# Editing a nanobody against a DUF1508 protein

The target is a DUF1508 domain-containing protein from Clostridiaceae.

Target sequence: MAFFQVKLNPSGRFYFVFCHQEDFSMVSRSYADRAQLEESIVQLRKFSDLYEIIDRHPPAFYPCFLIHKECSGQVFFQAYGLKGDLIMTSMPFHTLAECQKAIAALKQRAKDSKVQDLT

Starting nanobody, numbered sequentially along the chain: EVQLVESGGGLVQPGGSLRLSCAASDYEDVIYRMGWYRQAPGKGREFVAAIYFFGNTHYADSVKGRFTISRDNSKNTVYLQMNSLRAEDTAVYYCAAEVLGVTRKEYWGQGTQVTVSS

This is the structural model for those sequences.
């Protein structure tokens, strides 16, 4: 299943992880304020299916999913919100196709994903 | 800004073992990747091993099967277990951390000396 988990890092800041079954996950920026974290999750749940997918840097439009291609051949993506703020960074994938499938899955499942509070 | 403190270096005989530790502090964002690089006298700095927040690991071919990297996210600490040490492993070992915000930021420790000598 797909879900969000809210956690505290060792410095006491909030962050969240998005988990899609056993196949991929993403990690958020950290937040000092829990309300800002919750706003970011709501934004993903409500609007991420409408985000543009961009592979040119820097992105010309927000909100978006921004694809990164590493020299090693690994690929990952980031989610940027309505104000151009970084929300999440994905795990690395071996191929662009895997990365694109993960973006599609996030767009499809975020709206129905439960939020687990592990703080 | 992120501070990295290495420990565990020392003098060891060929075939011996050492365990390096690197503790991160003063971080705000999640540390996406942590790892180790090394620099022998008269050579450039070379990649040794890395571990991502998600648990994936990567190793240089020269250390595969002998070195194991692990990470304790609750302490933001990375470990390098070095077994079957050889003279060519002698180097200063540097901890590195990568934070992926809007810009990519890398942080480095001061280094710890590993000397493999009979």
């Amino acid at each position: 299943m797909a879900f969000f988990q809210v956690k505290l890092n060792p410095s006491g800041r909030f962050y969240f992880v998005f988990c899609h079954q056993e196949d991929f996950s993403m990690v958020s920026r950290s937040y000092a304020d829990r309300a800002q974290l919750e706003e970011s999750i709501v934004q993903l749940r409500k609007f991420s299916d409408l985000y543009e997918i961009i592979d040119r840097h820097p992105p010309a439009f927000y909100p978006c999913f921004l694809i990164h291609k590493e020299c090693s051949g690994q690929v990952f993506f980031q989610a940027y919100g309505l104000k151009g703020d970084l929300i999440m960074t994905s795990m690395p994938f071996h191929t662009l196709a895997e990365c694109q499938k993960a973006i599609a899955a996030l767009k499809q499942r975020a709206k129905d994903s439960k939020v687990q509070d592990l703080t | 800004e992120v501070q990295l403190v290495e420990s565990g270096g020392g003098l060891v005989q060929p075939g011996g073992s050492l365990r390096l530790s690197c503790a991160a502090s003063d971080y705000e964002d999640v540390i996406y990747r942590m790892g180790w690089y090394r620099q022998a006298p008269g050579k450039g700095r070379e990649f040794v091993a890395a571990i991502y927040f998600f648990g994936n690991t990567h190793y240089a071919d020269s250390v595969k099967g002998r070195f194991t990297i692990s990470r304790d996210n609750s302490k933001n600490t990375v470990y390098l277990q070095m077994n079957s040490l050889r003279a060519e492993d002698t180097a200063v070992y540097y901890c590195a951390a990568e934070v992926l915000g809007v810009t990519r930021k890398e942080y480095w420790g001061q280094g710890t000396q590993v000397t493999v000598s009979s």

All structures and binding effects described here were predicted by computation, and none was measured.

## The CDR1 and CDR3 edges

The first variant was V102I, at a CDR3 valine that only grazed target Y80 and L86. Predicted affinity was essentially unchanged, and the starting design remained the reference. The isoleucine brushed target R29 and L86, probably too loosely for its extra carbon to matter.

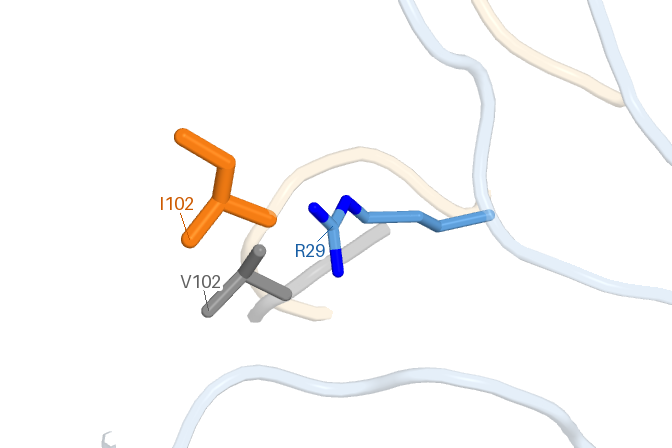
V102I near target R29, with the old binder laid onto the new pose; in the close-ups, old side chains are gray, new ones orange and target residues blue. The close-ups each come from a single predicted structure, whose polar contacts are dashed; the text follows the consensus of the predictions, so the two can differ.

Y27R+D29S changed CDR1, where Y27 packed against target P10, and D29 formed a salt bridge with target R29 and a hydrogen bond to the target's S30 backbone. The pair was predicted to be very harmful. R27 made a backbone hydrogen bond to target S11, but S29 barely reached the target. Trading an acid for a base beside target R13 and R29 may have been costly, though the edits were not separated.

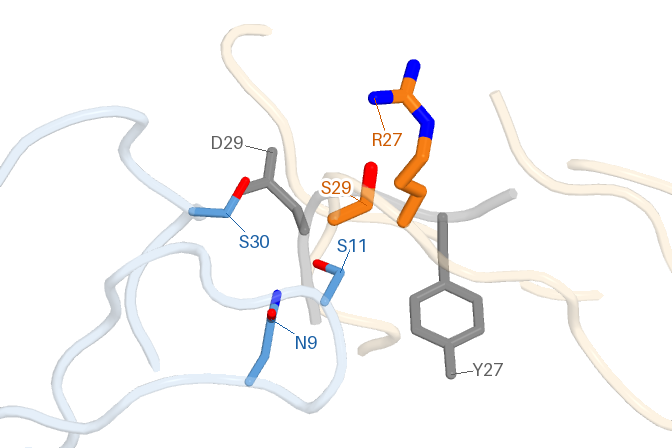
Y27R+D29S near target N9, S11 and S30, with the old binder laid onto the new pose.

Next came Y32W+R104H. Y32 lay against target T89 and hydrogen-bonded to the target's S90 backbone, while R104 paired with target E70. Predicted affinity was higher, and this variant became the reference. W32 kept the tyrosine's contacts and also reached target F76. H104 hydrogen-bonded to target Q78, and binder R33 took over the salt bridge to E70. The broader ring and the rearranged charge pair were both plausible contributors.

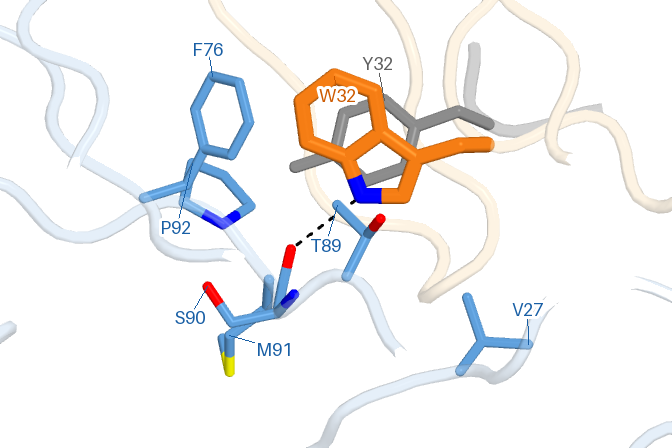
Y32W among target V27, F76, T89, S90, M91 and P92.

E28T replaced a glutamate that had a salt bridge to target R13 and backbone hydrogen bonds to target N9 and S11. The edit was predicted to be harmless, and the reference stayed. T28 kept the backbone bonds and packed against S11 and R13, which suggested that the salt bridge was dispensable.

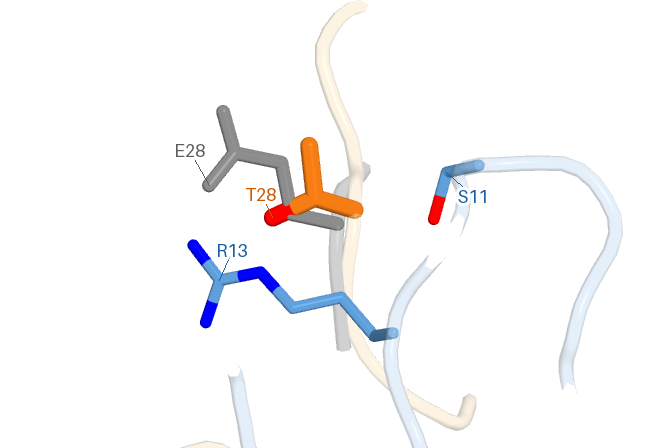
E28T beside target S11 and R13.

E28D+N56D shortened that same glutamate and put an acid in CDR2, where N56 rested on target P92. Predicted affinity came out lower. D28 preserved the backbone bonds and the salt bridge, whereas D56 left P92 and only skimmed target M91. A charge beside this nonpolar patch was the likelier culprit, although it was not tested alone.

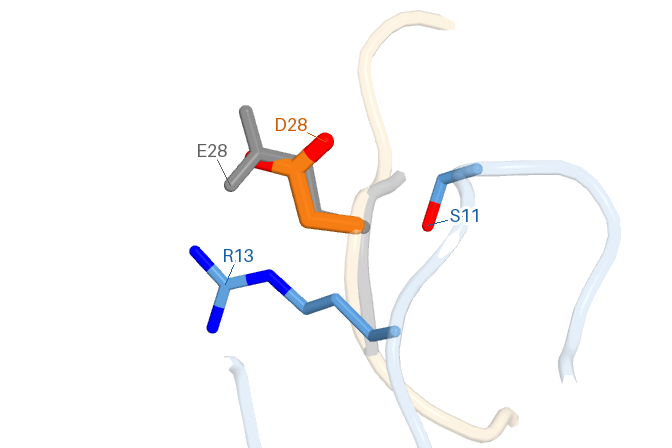
E28D beside target S11 and R13.

## The CDR3 tip and the CDR2 aromatics

G101L added a side chain to a glycine that lay just within reach of target R29 and L86. The predicted loss of affinity was large. L101 hardly touched L86, while in CDR1 both E28 and D29 lost their salt bridges to target R13. Glycine allows backbone angles that other residues resist, so the leucine may have reshaped the loop and shifted the whole binder.

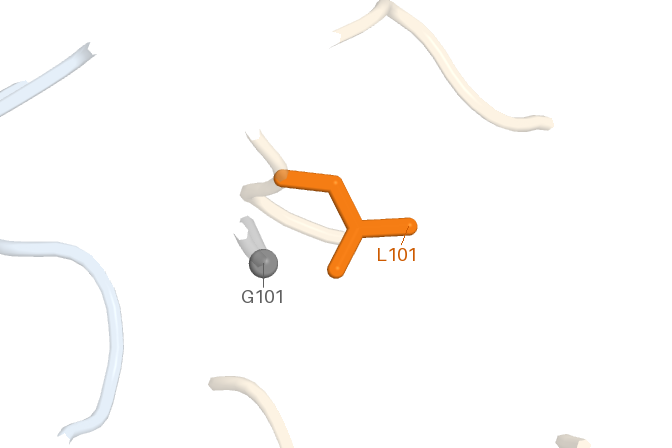
G101L, with no target residue close enough to be drawn.

N56D+G101D placed acids at the asparagine on target P92 and the glycine near target R29 and L86. This was predicted to be severely harmful. The complex could not be modelled reliably, so no new contacts could be read, but both positions had already been changed in variants that fared poorly.

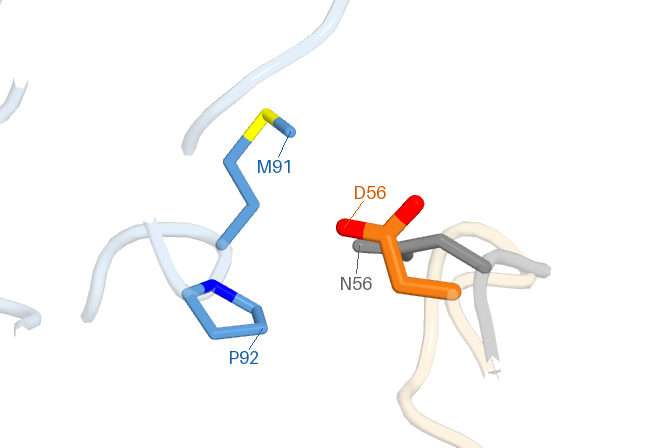
N56D near target M91 and P92.

Three edits came together in F54Y+L100Y+V102T. F54 sat among target S25, M26, V27, S90 and M91. L100 packed on target R29, L86 and T89 and shared a backbone hydrogen bond with target S30, while V102 grazed R29 and L86. Predicted affinity was much lower. Y54 kept its packing and added hydrogen bonds to the target backbone, but Y100 moved toward target F76 and Q78, giving up R29, L86 and the S30 bond. T102 remained marginal, and the CDR1 salt bridges to target R13 disappeared. Displacement of CDR3 may have outweighed the new bonds.

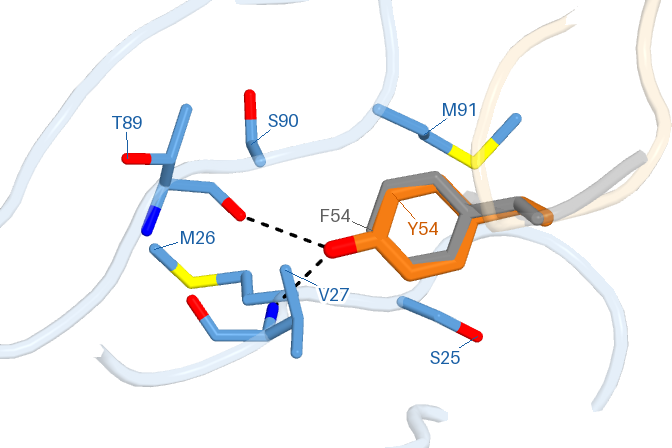
F54Y among target S25, M26, V27, T89, S90 and M91.

E28D+E98D+V102Y combined edits at the glutamate paired with target R13, a CDR3 glutamate with no steady target contact, and the valine near target R29 and L86. The set was predicted to be helpful, and all three edits entered the reference. D28 kept its backbone bonds and packed on R13 without a salt bridge, D98 made no steady contact either, and Y102 lay against target R29 and D85. That added packing was the visible gain, but an indirect effect of D98 on the loop was also possible.

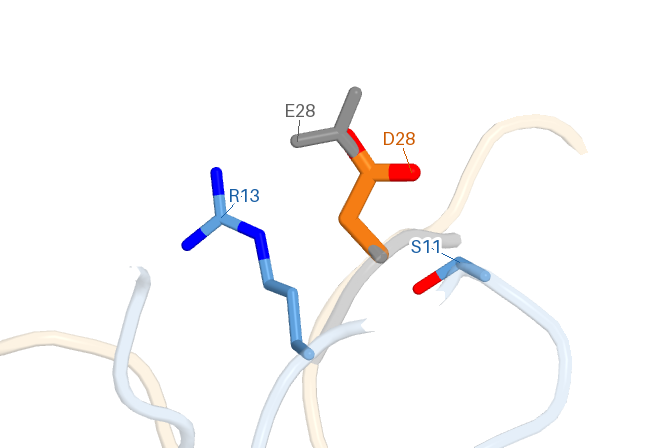
E28D next to target S11 and R13.

F53Y+F54G altered the neighboring CDR2 rings: F53 covered target Y15, V17 and V27, and F54 filled the patch between target S25 and M91. Affinity was predicted to be lower. Y53 retained its packing and hydrogen-bonded to Y15, while G54 had no lasting contact. Emptying the space that F54 had occupied was the likely cost.

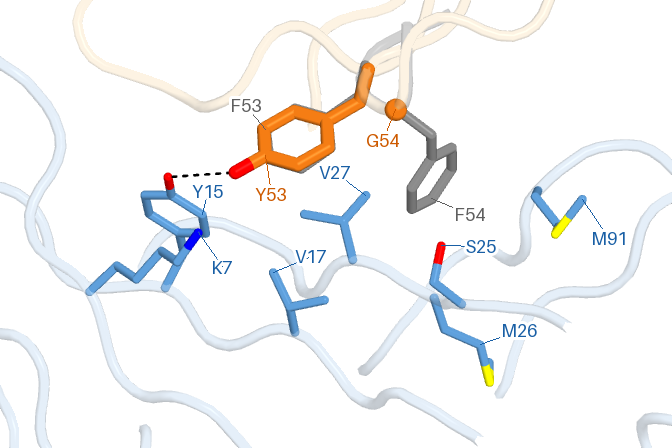
F53Y+F54G with target K7, Y15, V17, S25, M26, V27 and M91.

In F54S+L100S, serines replaced that same phenylalanine and the leucine that lay on target R29 and L86. Predicted affinity fell steeply, and no dependable binding pose emerged. Removing hydrophobic side chains from two loops at once probably left too little surface to bury.

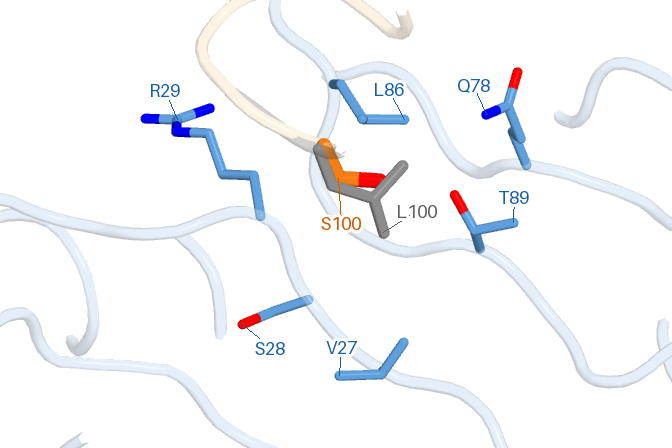
L100S near target V27, S28, R29, Q78, L86 and T89, with the variant laid onto the earlier design's pose.

Y102V undid the tyrosine that packed on target R29 and D85. The reversal was predicted to be harmless, and the reference kept Y102. The valine again only brushed target R29 and L86. Evidently the tyrosine's packing alone did not explain the earlier three-edit gain.

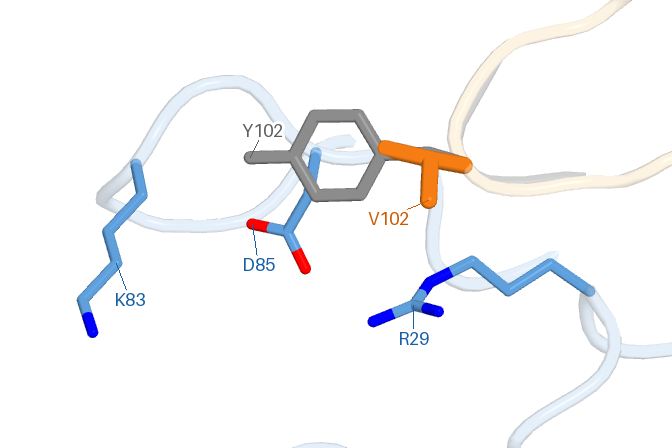
Y102V near target R29, K83 and D85.

## The target's strands and their rim

V30F+H104P changed a valine that packed on target Y15 and V27, with a backbone hydrogen bond to target S30, and the histidine bonded to target Q78. The combination was predicted to be harmful. F30 retained only V27, and P104 exchanged the Q78 bond for packing on target L86. The ring may have been too bulky for the valine's niche, or the proline may have strained CDR3.

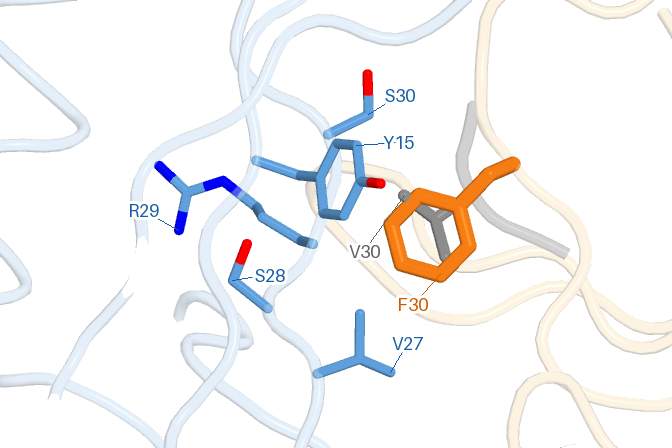
V30F among target Y15, V27, S28, R29 and S30.

D28E+F53S lengthened the aspartate lying against target R13 and removed the ring covering target Y15, V17 and V27. Predicted affinity barely moved, and neither edit was kept. E28 regained the R13 salt bridge, while S53 scarcely reached V27. Either the two effects offset each other or F53 mattered less than its contacts suggested.

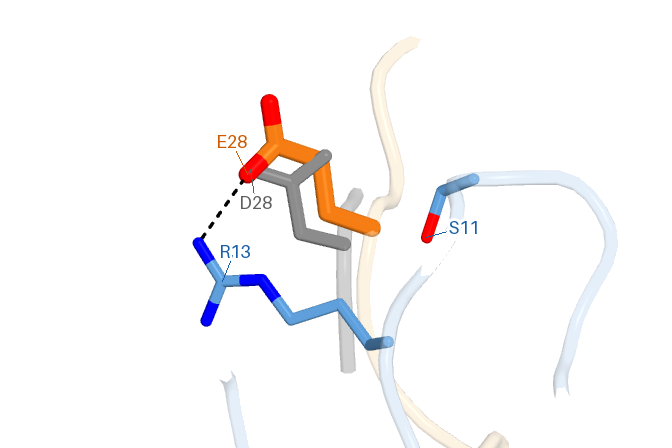
D28E beside target S11 and R13.

F53L changed only that ring on target Y15, V17 and V27. The edit was predicted to be harmless, leaving the reference as it was. L53 packed on V27 alone, and binder V30 and L100 lost some packing as well. The contacts did not explain this tolerance, but an aromatic residue seemed unnecessary at binder position 53.

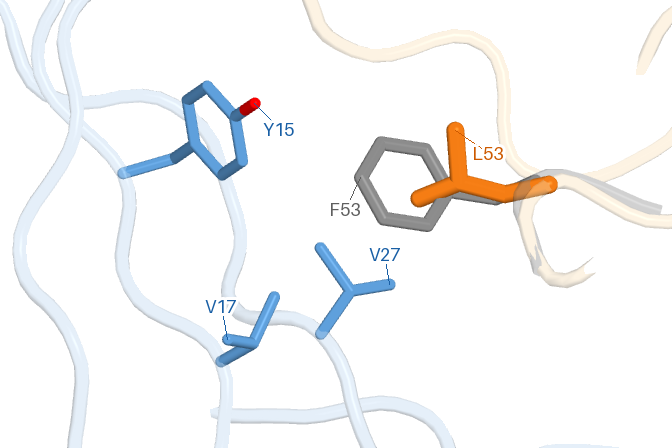
F53L facing target Y15, V17 and V27.

Y52N+G101S edited a CDR2 tyrosine that hydrogen-bonded to target Q74 and packed on target P92, along with the glycine near target R29. Predicted affinity was far lower. N52 lost the Q74 bond and only skirted target M91 and P92, and S101 made glancing contact with target Q78 and L86. Losing the tyrosine could have hurt, but the glycine's replacement might have been enough, as it had been in G101L.

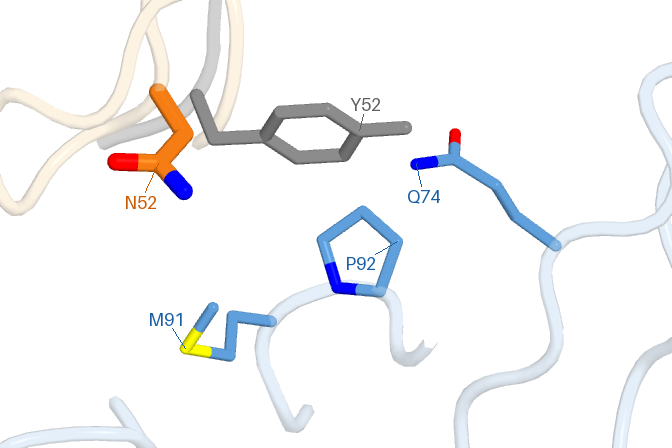
Y52N near target Q74, M91 and P92.

H104M replaced the histidine that hydrogen-bonded to target Q78. Predicted affinity was higher, and the methionine joined the reference. M104 itself only lightly touched target F76, Q78 and L86, but binder Y102 gained a hydrogen bond to the target's K83 backbone and packing on target G84. Some CDR1 bonds also shifted. A flexible, nonpolar side chain may have let CDR3 settle against this target loop, making the benefit largely indirect.

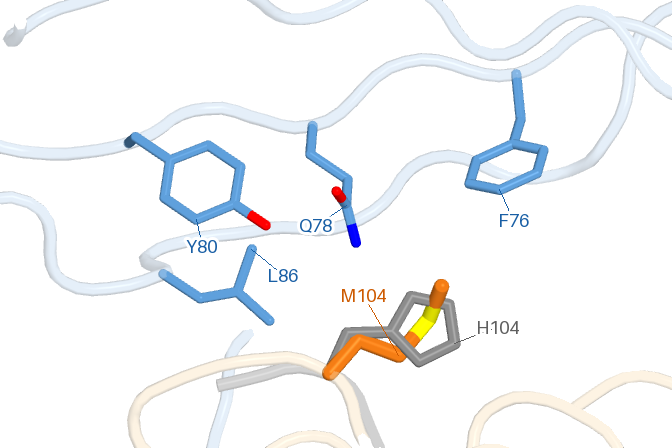
H104M near target F76, Q78, Y80 and L86.

R33D reversed the charge of the CDR1 arginine that formed a salt bridge with target E70. The edit was predicted to be harmful. D33 sat close to E70, so attraction had probably turned into repulsion, and binder F54 also lost its packing on target S90 and M91.

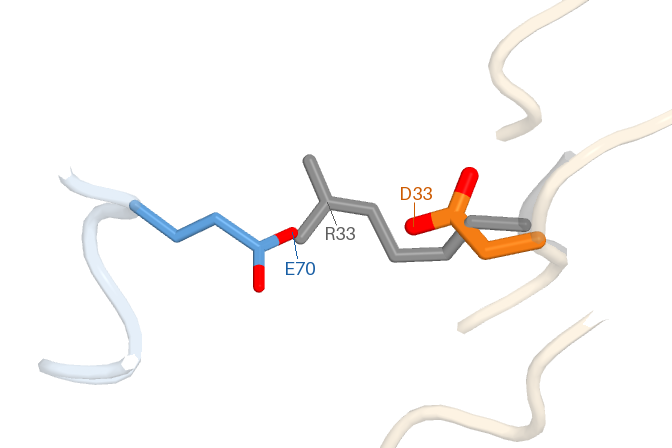
R33D opposite target E70.

D28E+Y52K+F53Q changed the aspartate against target R13, the tyrosine on target Q74 and P92, and the phenylalanine over target Y15, V17 and V27. A large drop in affinity was predicted, with no trustworthy model of the complex. Since binder positions 28 and 53 had tolerated other edits, suspicion fell mainly on Y52K, though this variant could not establish it.

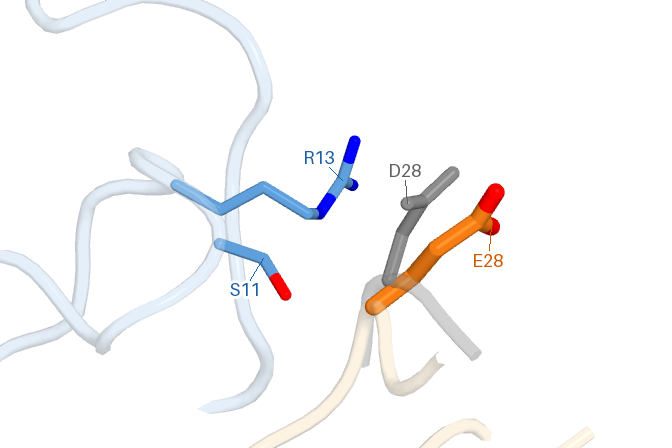
D28E near target S11 and R13.

## The interface as a whole

The best design was the reference produced by H104M. Relative to the start it carried E28D+Y32W+E98D+V102Y+R104M, and it had much higher predicted affinity and a confidently modelled interface.

Final sequence: EVQLVESGGGLVQPGGSLRLSCAASDYDDVIWRMGWYRQAPGKGREFVAAIYFFGNTHYADSVKGRFTISRDNSKNTVYLQMNSLRAEDTAVYYCAADVLGYTMKEYWGQGTQVTVSS

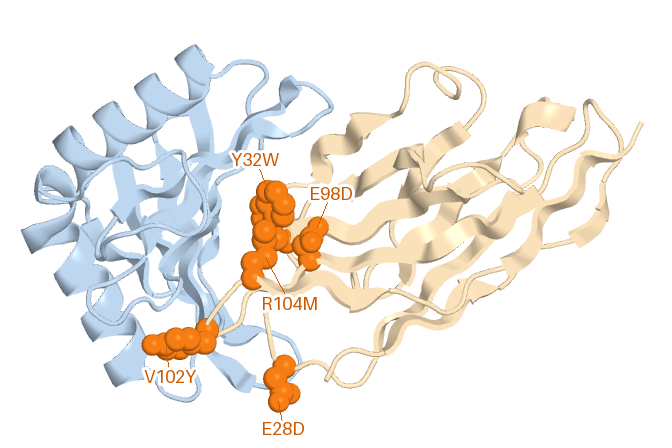
The final complex, with the target pale blue, the binder pale orange and the side chains that differ from the start shown as orange spheres.

The predictions favored a binder that covered the target's strands with nonpolar and aromatic side chains: V30 on target Y15 and V27, W32 on target F76 and T89, Y52 on target Q74 and P92, F54 between target S25 and M91, and L100 on target R29, L86 and T89. These positions were only edited in combinations, so their individual shares remained uncertain.

Single edits gave firmer support for a positive residue at binder position 33 opposite target E70, glycine at 101, and methionine over histidine at 104. Binder position 28 appeared to work mainly through its backbone and accepted glutamate, aspartate or threonine, while 53 and 102 also allowed some latitude.

The predictions argued against any side chain at binder position 101 and against an acid facing target E70. More tentatively, they disfavored an acid at 56 beside target P92, a more positive CDR1 near target R13 and R29, extra bulk at 30 or 100, and small or polar replacements for Y52, F54 and L100.